# Mutating a minibinder against SecB

The target is preprotein translocase subunit SecB from an Acidobacteriota bacterium.

Target sequence: MVDLARIVSVVEIDSVRLCEAHCRSVHPMEIGEESYVKSSYEASVVNEPGESEPLEIEVAFRLDVSNASDQREFQAEIRAKFELSYQIPADEEFSSEELEAFADINAVFNAWPYWREWVQTSMSRMGMPVMTVPVFRVQRPASAEAPATAETEDESDESTDESSRP

Starting binder: NEISEDLLELLERLEEFLEENADDEDNGVPEFEVDEDGKEVAMKVRLGSPAAMMALSVMMSLQGAGSIEAFRKLKEIIEKYRQ

Predicted structure:
């Protein structure tokens, strides 16, 4: 298992940019209708960091809704692709494996609130029952445990994870 | 491969919720598909059913855990309340 503690301890998020978004439905969905709901994401490192180069990661999200009795019968699709830019100290080096693991977990986590917003607003505008995308729960390694204030700058701030509960 | 205490608590909350709503015929049984890394999940739900929506919510929350064991546990819980 790849240990992300080092990259998480030094990384600074620079920006989250919406690159592409799409939503489409055939008809408004009704309460009580059975649906097949598929949720998926894919993260890719698109630029590894260098002396003056940021770490750039692309995260693509999909939510597909189809008729439960015929999964090929389209009802709705929602898509968004984000590009996240991170600054990493020039004297820190990470393997491609570490960067890919960071992308699959931390970058997805950082993009997730923007995805939640897009799903909520697009479903509302399409006249569908509104779904709130839940918190993205990352299984935390034991060394990441801390009683410190959760509001200090950290890649997980809007999370309802372990330390954000009143 | 162990399920963290946080994820076990989440799964226990779902189980309690399903038990409290066991009489609800709207609790549909999710057909459950997860790829190797948990990045793609699917569930059959009745939109508007509180129990089904909570189960869907838990499934999507687990996408970040990378734990096949957590998804297997989720499936066991949901199948227990299949009517």
């Amino acid at each position: 298992m790849v240990d992300l503690a080092r990259i998480v301890s030094v990384v600074e998020i620079d920006s989250v940019r919406l690159c592409e978004a799409h939503c489409r439905s055939v008809h408004p969905m009704e309460i009580g209708e059975e649906s097949y709901v598929k949720s998926s994401y894919e993260a890719s490192v698109v630029n590894e960091p260098g002396e003056s180069e940021p770490l750039e990661i692309e995260v693509a999200f999909r939510l597909d809704v189809s008729n439960a009795s015929d999964q090929r019968e389209f009802q709705a699709e929602i898509r968004a692709k984000f590009e996240l830019s991170y600054q990493i100290p020039a004297d820190e080096e990470f393997s491609s494996e570490e960067l890919e693991a960071f992308a699959d977990i931390n970058a997805v986590f950082n993009a997730w609130p923007y995805w939640r917003e897009w799903v909520q607003t697009s479903m509302s505008r399409m006249g569908m029952p509104v779904m709130t995308v839940p918190v993205f729960r990352v299984q935390r390694p034991a060394s990441a445990e801390a009683p410190a204030t959760a509001e200090t700058e950290d890649e997980s701030d809007e999370s309802t994870d372990e330390s954000s509960r009143p | 491969n162990e399920i963290s205490e946080d994820l076990l608590e989440l799964l226990e909350r779902l189980e309690e919720f399903l038990e409290e709503n066991a009489d609800d015929e709207d609790n549909g049984v999710p057909e459950f598909e997860v790829d190797e890394d948990g990045k793609e999940v699917a569930m059959k739900v009745r939109l508007g059913s509180p129990a089904a929506m909570m189960a869907l919510s838990v499934m999507m929350s687990l996408q970040g855990a990378g734990s096949i064991e957590a998804f297997r546990k989720l499936k066991e819980i949901i199948e227990k309340y299949r009517q």

Every structure here, and every gain or loss of binding, is computed rather than measured.

## Variant 1: M43L

Binder M43, in the second strand, pairs its backbone with target V37. The variant's affinity is estimated to be far lower than the parent's. No reliable bound arrangement emerges, so the contacts offer no explanation.

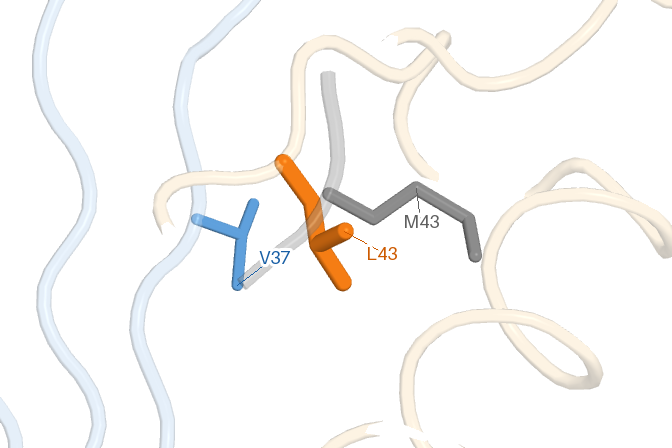
M43L beside target V37, with the old side chain gray, the new one orange and target residues blue. These views use one predicted model apiece and draw its polar contacts as dashes; the discussion ignores those that don't recur across predictions.

## Variant 2: L47M

Binder loop residue L47 rests on target M29, S35 and P129. With methionine, the design is a tighter predicted binder and becomes the parent. M47 keeps those contacts and adds backbone hydrogen bonds to target G32 and E33 as the binder shifts. These probably help secure the end of the strand.

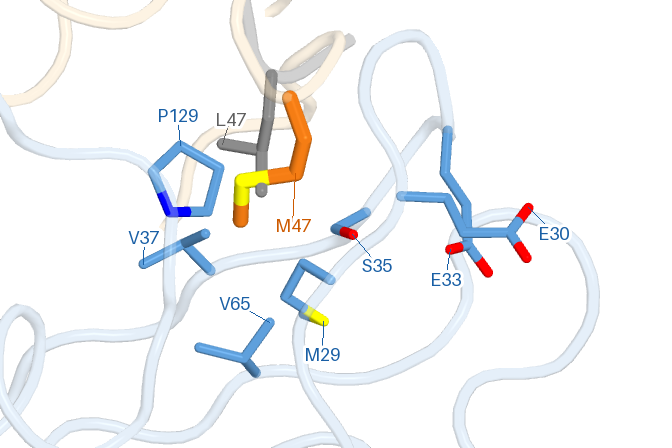
L47M among target M29, E33, S35 and P129.

## Variant 3: V45Y+G64E+E69A

Binder strand residue V45 pairs with target S35, loop residue G64 grazes target F109 and W112, and E69 makes no lasting contact. The modelled grip is much looser than before. Y45 packs against target S35 and V37, and E64 forms a salt bridge with target R116. However, binder M47 and L56 lose their packing on S35 and V37, which may offset the gains.

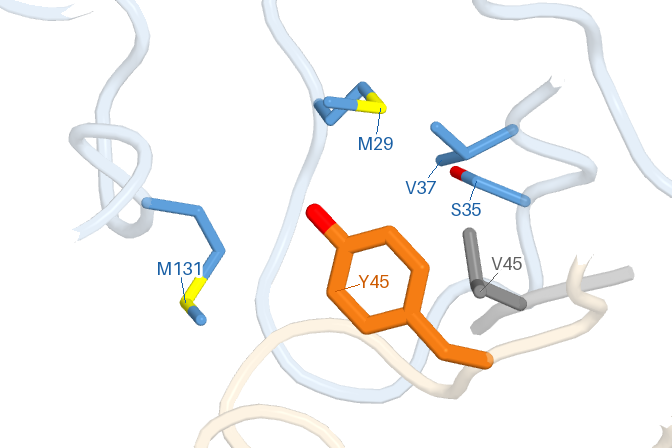
V45Y near target M29, S35, V37 and M131.

## Variant 4: V45Y+M53I

Binder V45 pairs with target S35, while M53, in the second helix, brushes target P129 through M131. Affinity is estimated to fall far below the parent's. Y45 reaches target V37, but I53 makes no steady contact, and binder M60 loses its backbone hydrogen bond to target W112. The accompanying shift of the binder may be the cost.

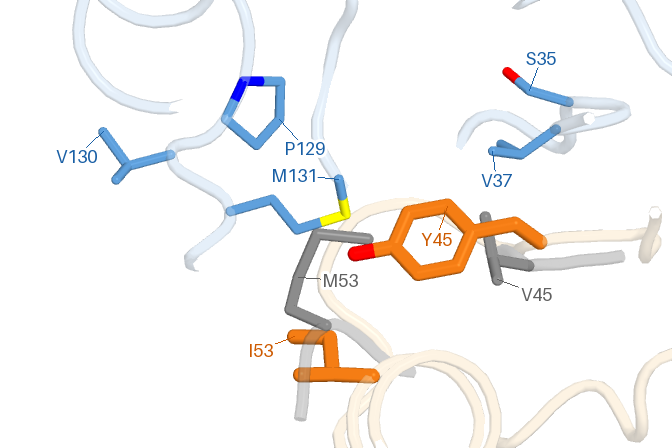
V45Y+M53I with target S35, V37 and P129 through M131.

## Variant 5: Q63F

Binder loop residue Q63 hydrogen-bonds to the backbone and side chain of target S39 and packs against target Y41 and W112. The result is a much looser predicted binder. F63 keeps the packing and adds target S40, but cannot make those hydrogen bonds, a plausible penalty in this parent.

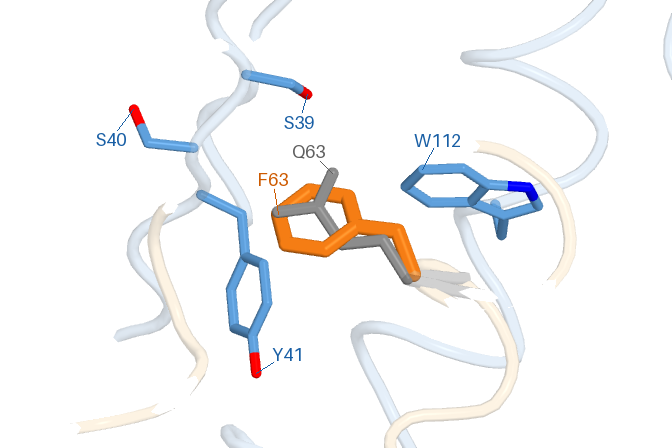
Q63F among target S39, S40, Y41 and W112.

## Variant 6: L7V+R13F+V45R

In the binder's first helix, L7 has no steady contact and R13 skims target P134; V45 pairs with target S35. The computed grip is far looser. R45 lies against target V37, which binder L56 no longer touches, while V7 and F13 add little. A charge may suit that nonpolar spot poorly, though its effect is not isolated.

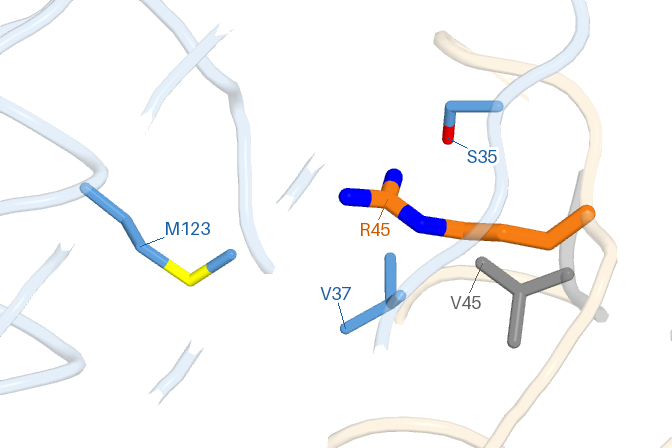
V45R near target S35, V37 and M123.

## Variant 7: R13E+V45F+M47P

Binder R13 skims target P134, V45 pairs with target S35, and M47 holds target M29, G32, E33, S35 and P129. Estimated affinity is lower than the parent's. E13 has no steady contact, and F45 covers target S35 and V37. P47 packs against target M29, E34 and S35 but gives up the backbone hydrogen bonds, a possible cost here.

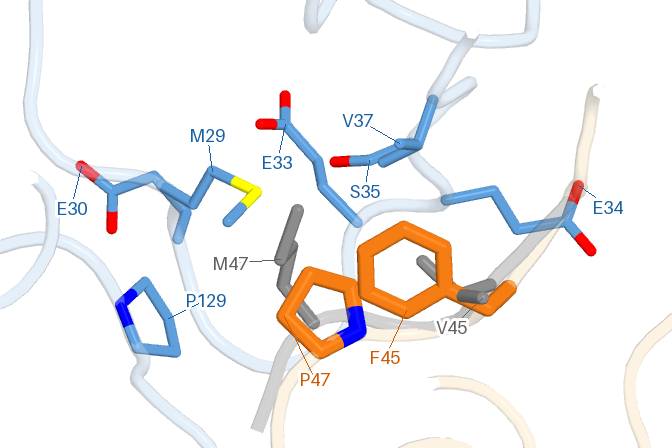
V45F+M47P with target M29, E34, S35 and V37.

## Variant 8: L7K+E9D+M43F+R46A

Binder L7 and E9 make no lasting contact, M43 pairs with target V37, and R46 forms a salt bridge with target E34. This is predicted to be a much looser binder. F43 packs against V37, but binder L56 leaves it, the salt bridge disappears, and binder M60 and Q63 lose contacts with target W112. Any of these losses could contribute.

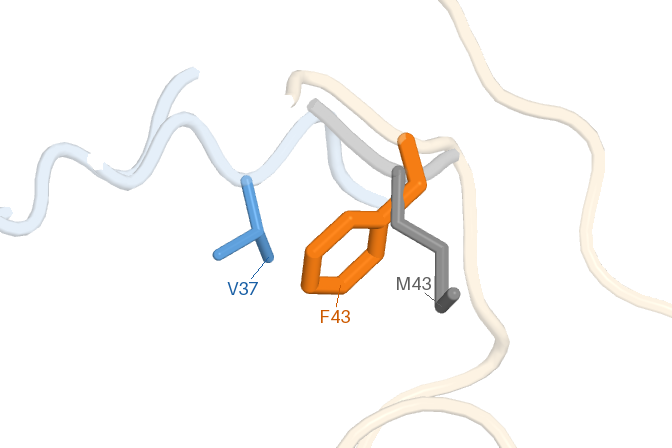
M43F beside target V37.

## Variant 9: P30Y+M43L+Q63F

Binder P30, in the first strand, has no steady contact, M43 pairs with target V37, and Q63 hydrogen-bonds to target S39. The modelled grip is tighter, and all three mutations carry forward. Y30 reaches target E34, L43 keeps the pairing, and F63 lies against target S39, S40, Y41 and W112.

M43L and Q63F each fared badly in earlier single tests. The new tyrosine contact may compensate, or the mutations may depend on one another.

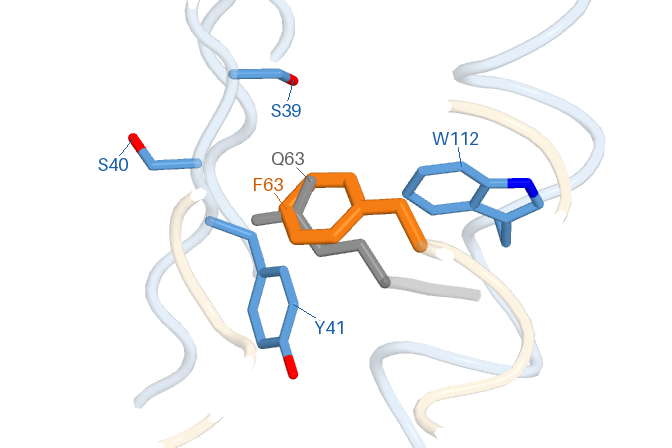
Q63F against target S39, S40, Y41 and W112.

## Variant 10: K44L+G64D

Binder strand residue K44 packs against target Y36 and A68, and G64 grazes target F109 and W112. Affinity is estimated to be higher, making this the parent. L44 stays on Y36, D64 packs against F109, and binder R13 gains target P134 and F136. Leucine may suit the aromatic ring better than lysine does, but neither mutation is tested alone.

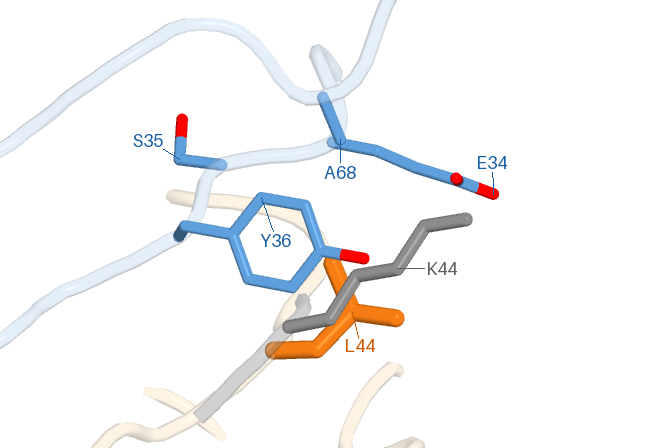
K44L near target E34, S35, Y36 and A68.

## Variant 11: V45Y+D64E

Binder V45 pairs with target S35, and D64 rests on target F109. The result is a looser predicted binder. Y45 again covers target S35 and V37, while the longer E64 trades F109 for target W112 and a salt bridge with R116. Binder V41, M47 and M53 each lose a packing contact, perhaps outweighing that bridge.

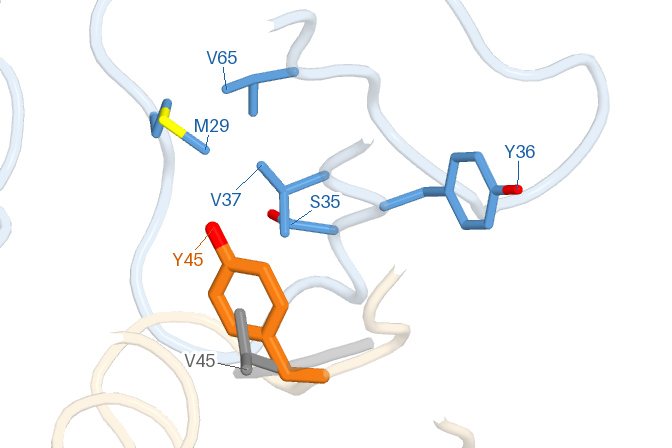
V45Y near target S35, Y36, V37 and V65.

## Variant 12: G48V+M53R+V58Y

Binder G48 lightly touches target I31 and P129. In the second helix, M53 contacts target P129, V130 and T132, and V58 meets target P134. The computed grip is far looser, with no dependable bound structure. All three replacements are larger, so crowding is possible, but no contacts are available to confirm it.

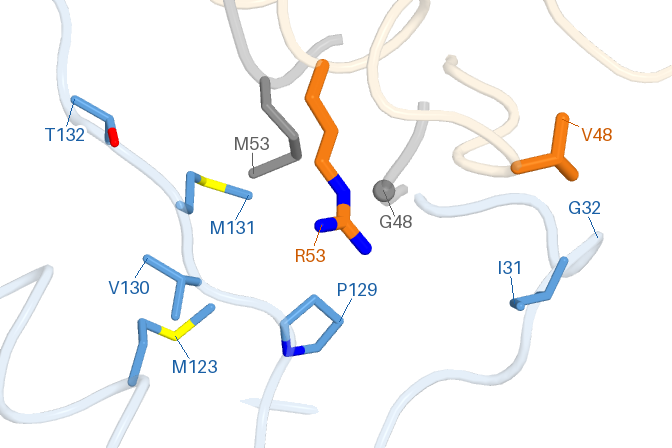
G48V+M53R near target I31 and P129 through T132.

## Variant 13: K39H+E40R+M47V

Binder K39 and E40 form salt bridges with target D104 and K38, respectively, and M47 packs against target M29, S35 and P129. Estimated affinity is far below the parent's. H39 hydrogen-bonds to target Y41 and V47 keeps its backbone bonds, but both salt bridges vanish. Losing them and placing R40 near the positive K38 probably hurts, as may binder M53 and M54 losing hydrogen bonds to target T132.

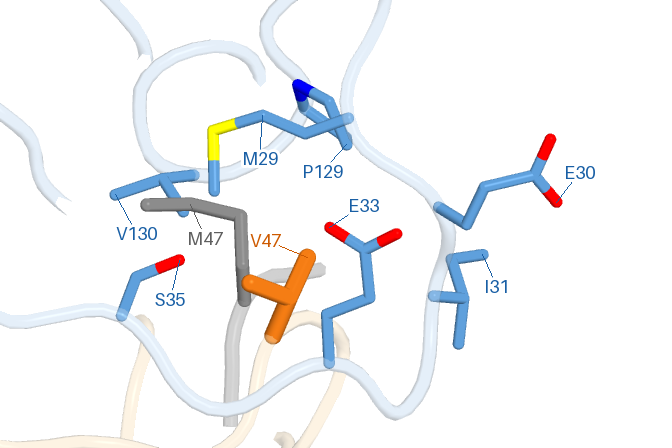
M47V among target M29, E30, I31, E33 and P129.

## Variant 14: V45Y+M47P+M53E+S57N

Binder V45 pairs with target S35, M47 holds the target's M29 to S35 stretch and P129, and M53 and S57 contact target P129 through T132. This is a tighter predicted binder and becomes the parent. The binder shifts: Y45 covers target S35 and V37, P47 meets target E34 and S35, N57 rests on target P134, and E53 only skims T132.

Earlier Y45 variants all retained M47, so the ring may fit better with proline nearby. Yet F45 with P47 lost ground in variant 7, so the helix mutations or the newer parent may matter too.

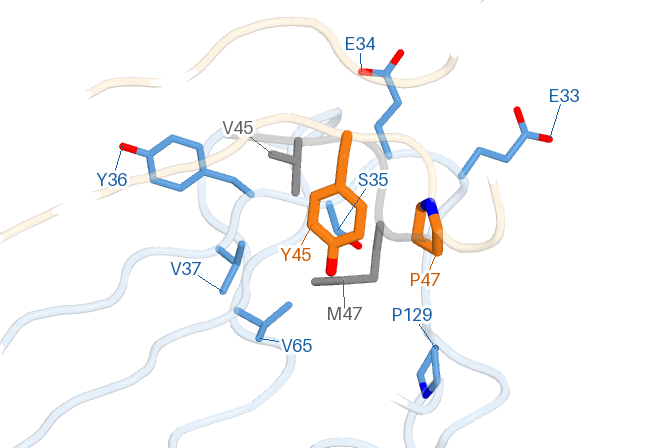
V45Y+M47P with target E34, S35, Y36 and V37.

## Variant 15: A42G+N57S+L62A+D64G

Binder A42 packs against target Y36 and K38, N57 against P134, and D64 against F109, while L62 brushes target F109 and W112. The modelled grip is much looser. G42 and G64 make only faint contact, A62 has none that lasts, and S57 moves to target V133. Smaller side chains probably sacrifice packing, and glycine may also weaken the strand.

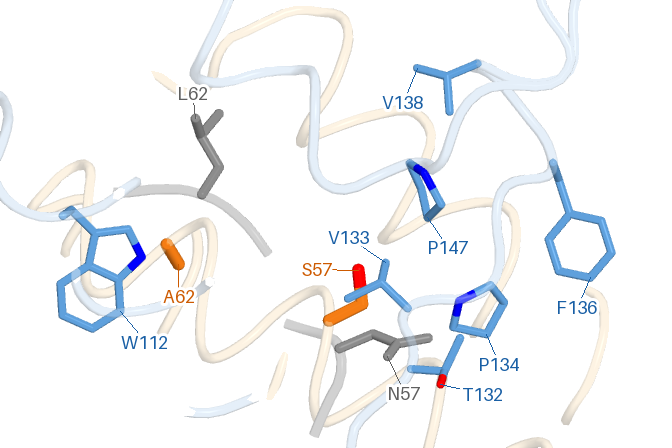
N57S+L62A near target W112, V133 and P134.

## Variant 16: E5K+D6W+E40Q+Y45T

Binder E5 and D6 have no steady contact, E40 forms a salt bridge with target K38, and Y45 covers target S35 and V37. Affinity is estimated to be far lower than the parent's. K5 and W6 gain no lasting contact, Q40 loses the bridge, and T45 keeps only backbone pairing. The last two losses are the likeliest causes.

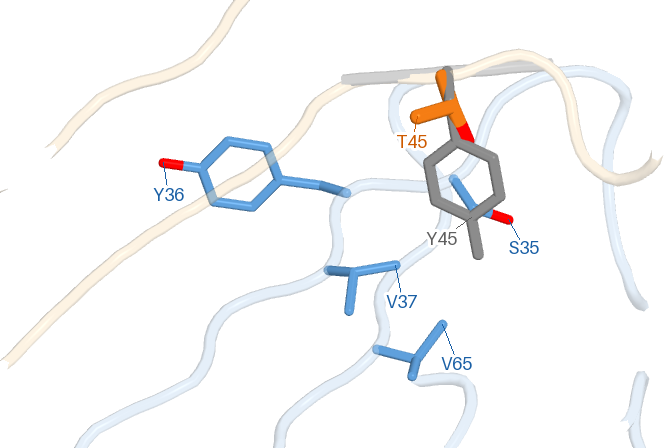
Y45T near target S35, Y36, V37 and V65.

## What SecB wants from a binder

The best design is variant 14, predicted to bind far more tightly than the start. It carries P30Y+M43L+K44L+Y45 in place of V45, together with L47P+M53E+S57N+Q63F+G64D.

Final binder: NEISEDLLELLERLEEFLEENADDEDNGVYEFEVDEDGKEVALLYRPGSPAAEMALNVMMSLFDAGSIEAFRKLKEIIEKYRQ

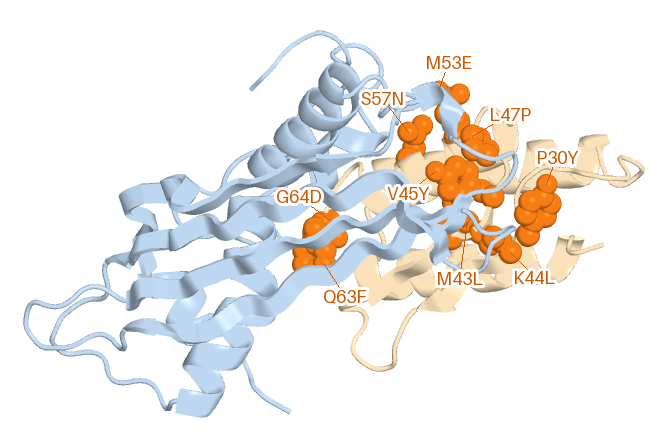
The final complex, with the target pale blue, the binder pale orange and side chains that differ from the start as orange spheres.

The predictions favor strand pairing, with the backbones of binder residues 39, 41, 43 and 45 bonded to target Y41, S39, V37 and S35. Along this stretch they favor a positive residue at 39 facing target D104, a negative one at 40 facing K38, and nonpolar side chains at 42 and 44 against Y36. Tyrosine at 45 covers target S35 and V37, but is favored only together with P47, E53 and N57.

Beyond the strand, binder Y30 and P47 meet target E34, and L56 and N57 rest on target M131 and P134. Hydrophobic M60 and aromatic F63 engage the target helices around V108, W112 and V119, with the short D64 against F109.

The predictions disfavor variants that remove the salt bridges, trim packing residues to glycine, or enlarge positions 48, 53 and 58 together. Variants that reach target R116 with E64 also fall short, though both carry other mutations. Most of this evidence comes from combinations, and a side chain disfavored in one setting can belong to a better design in another.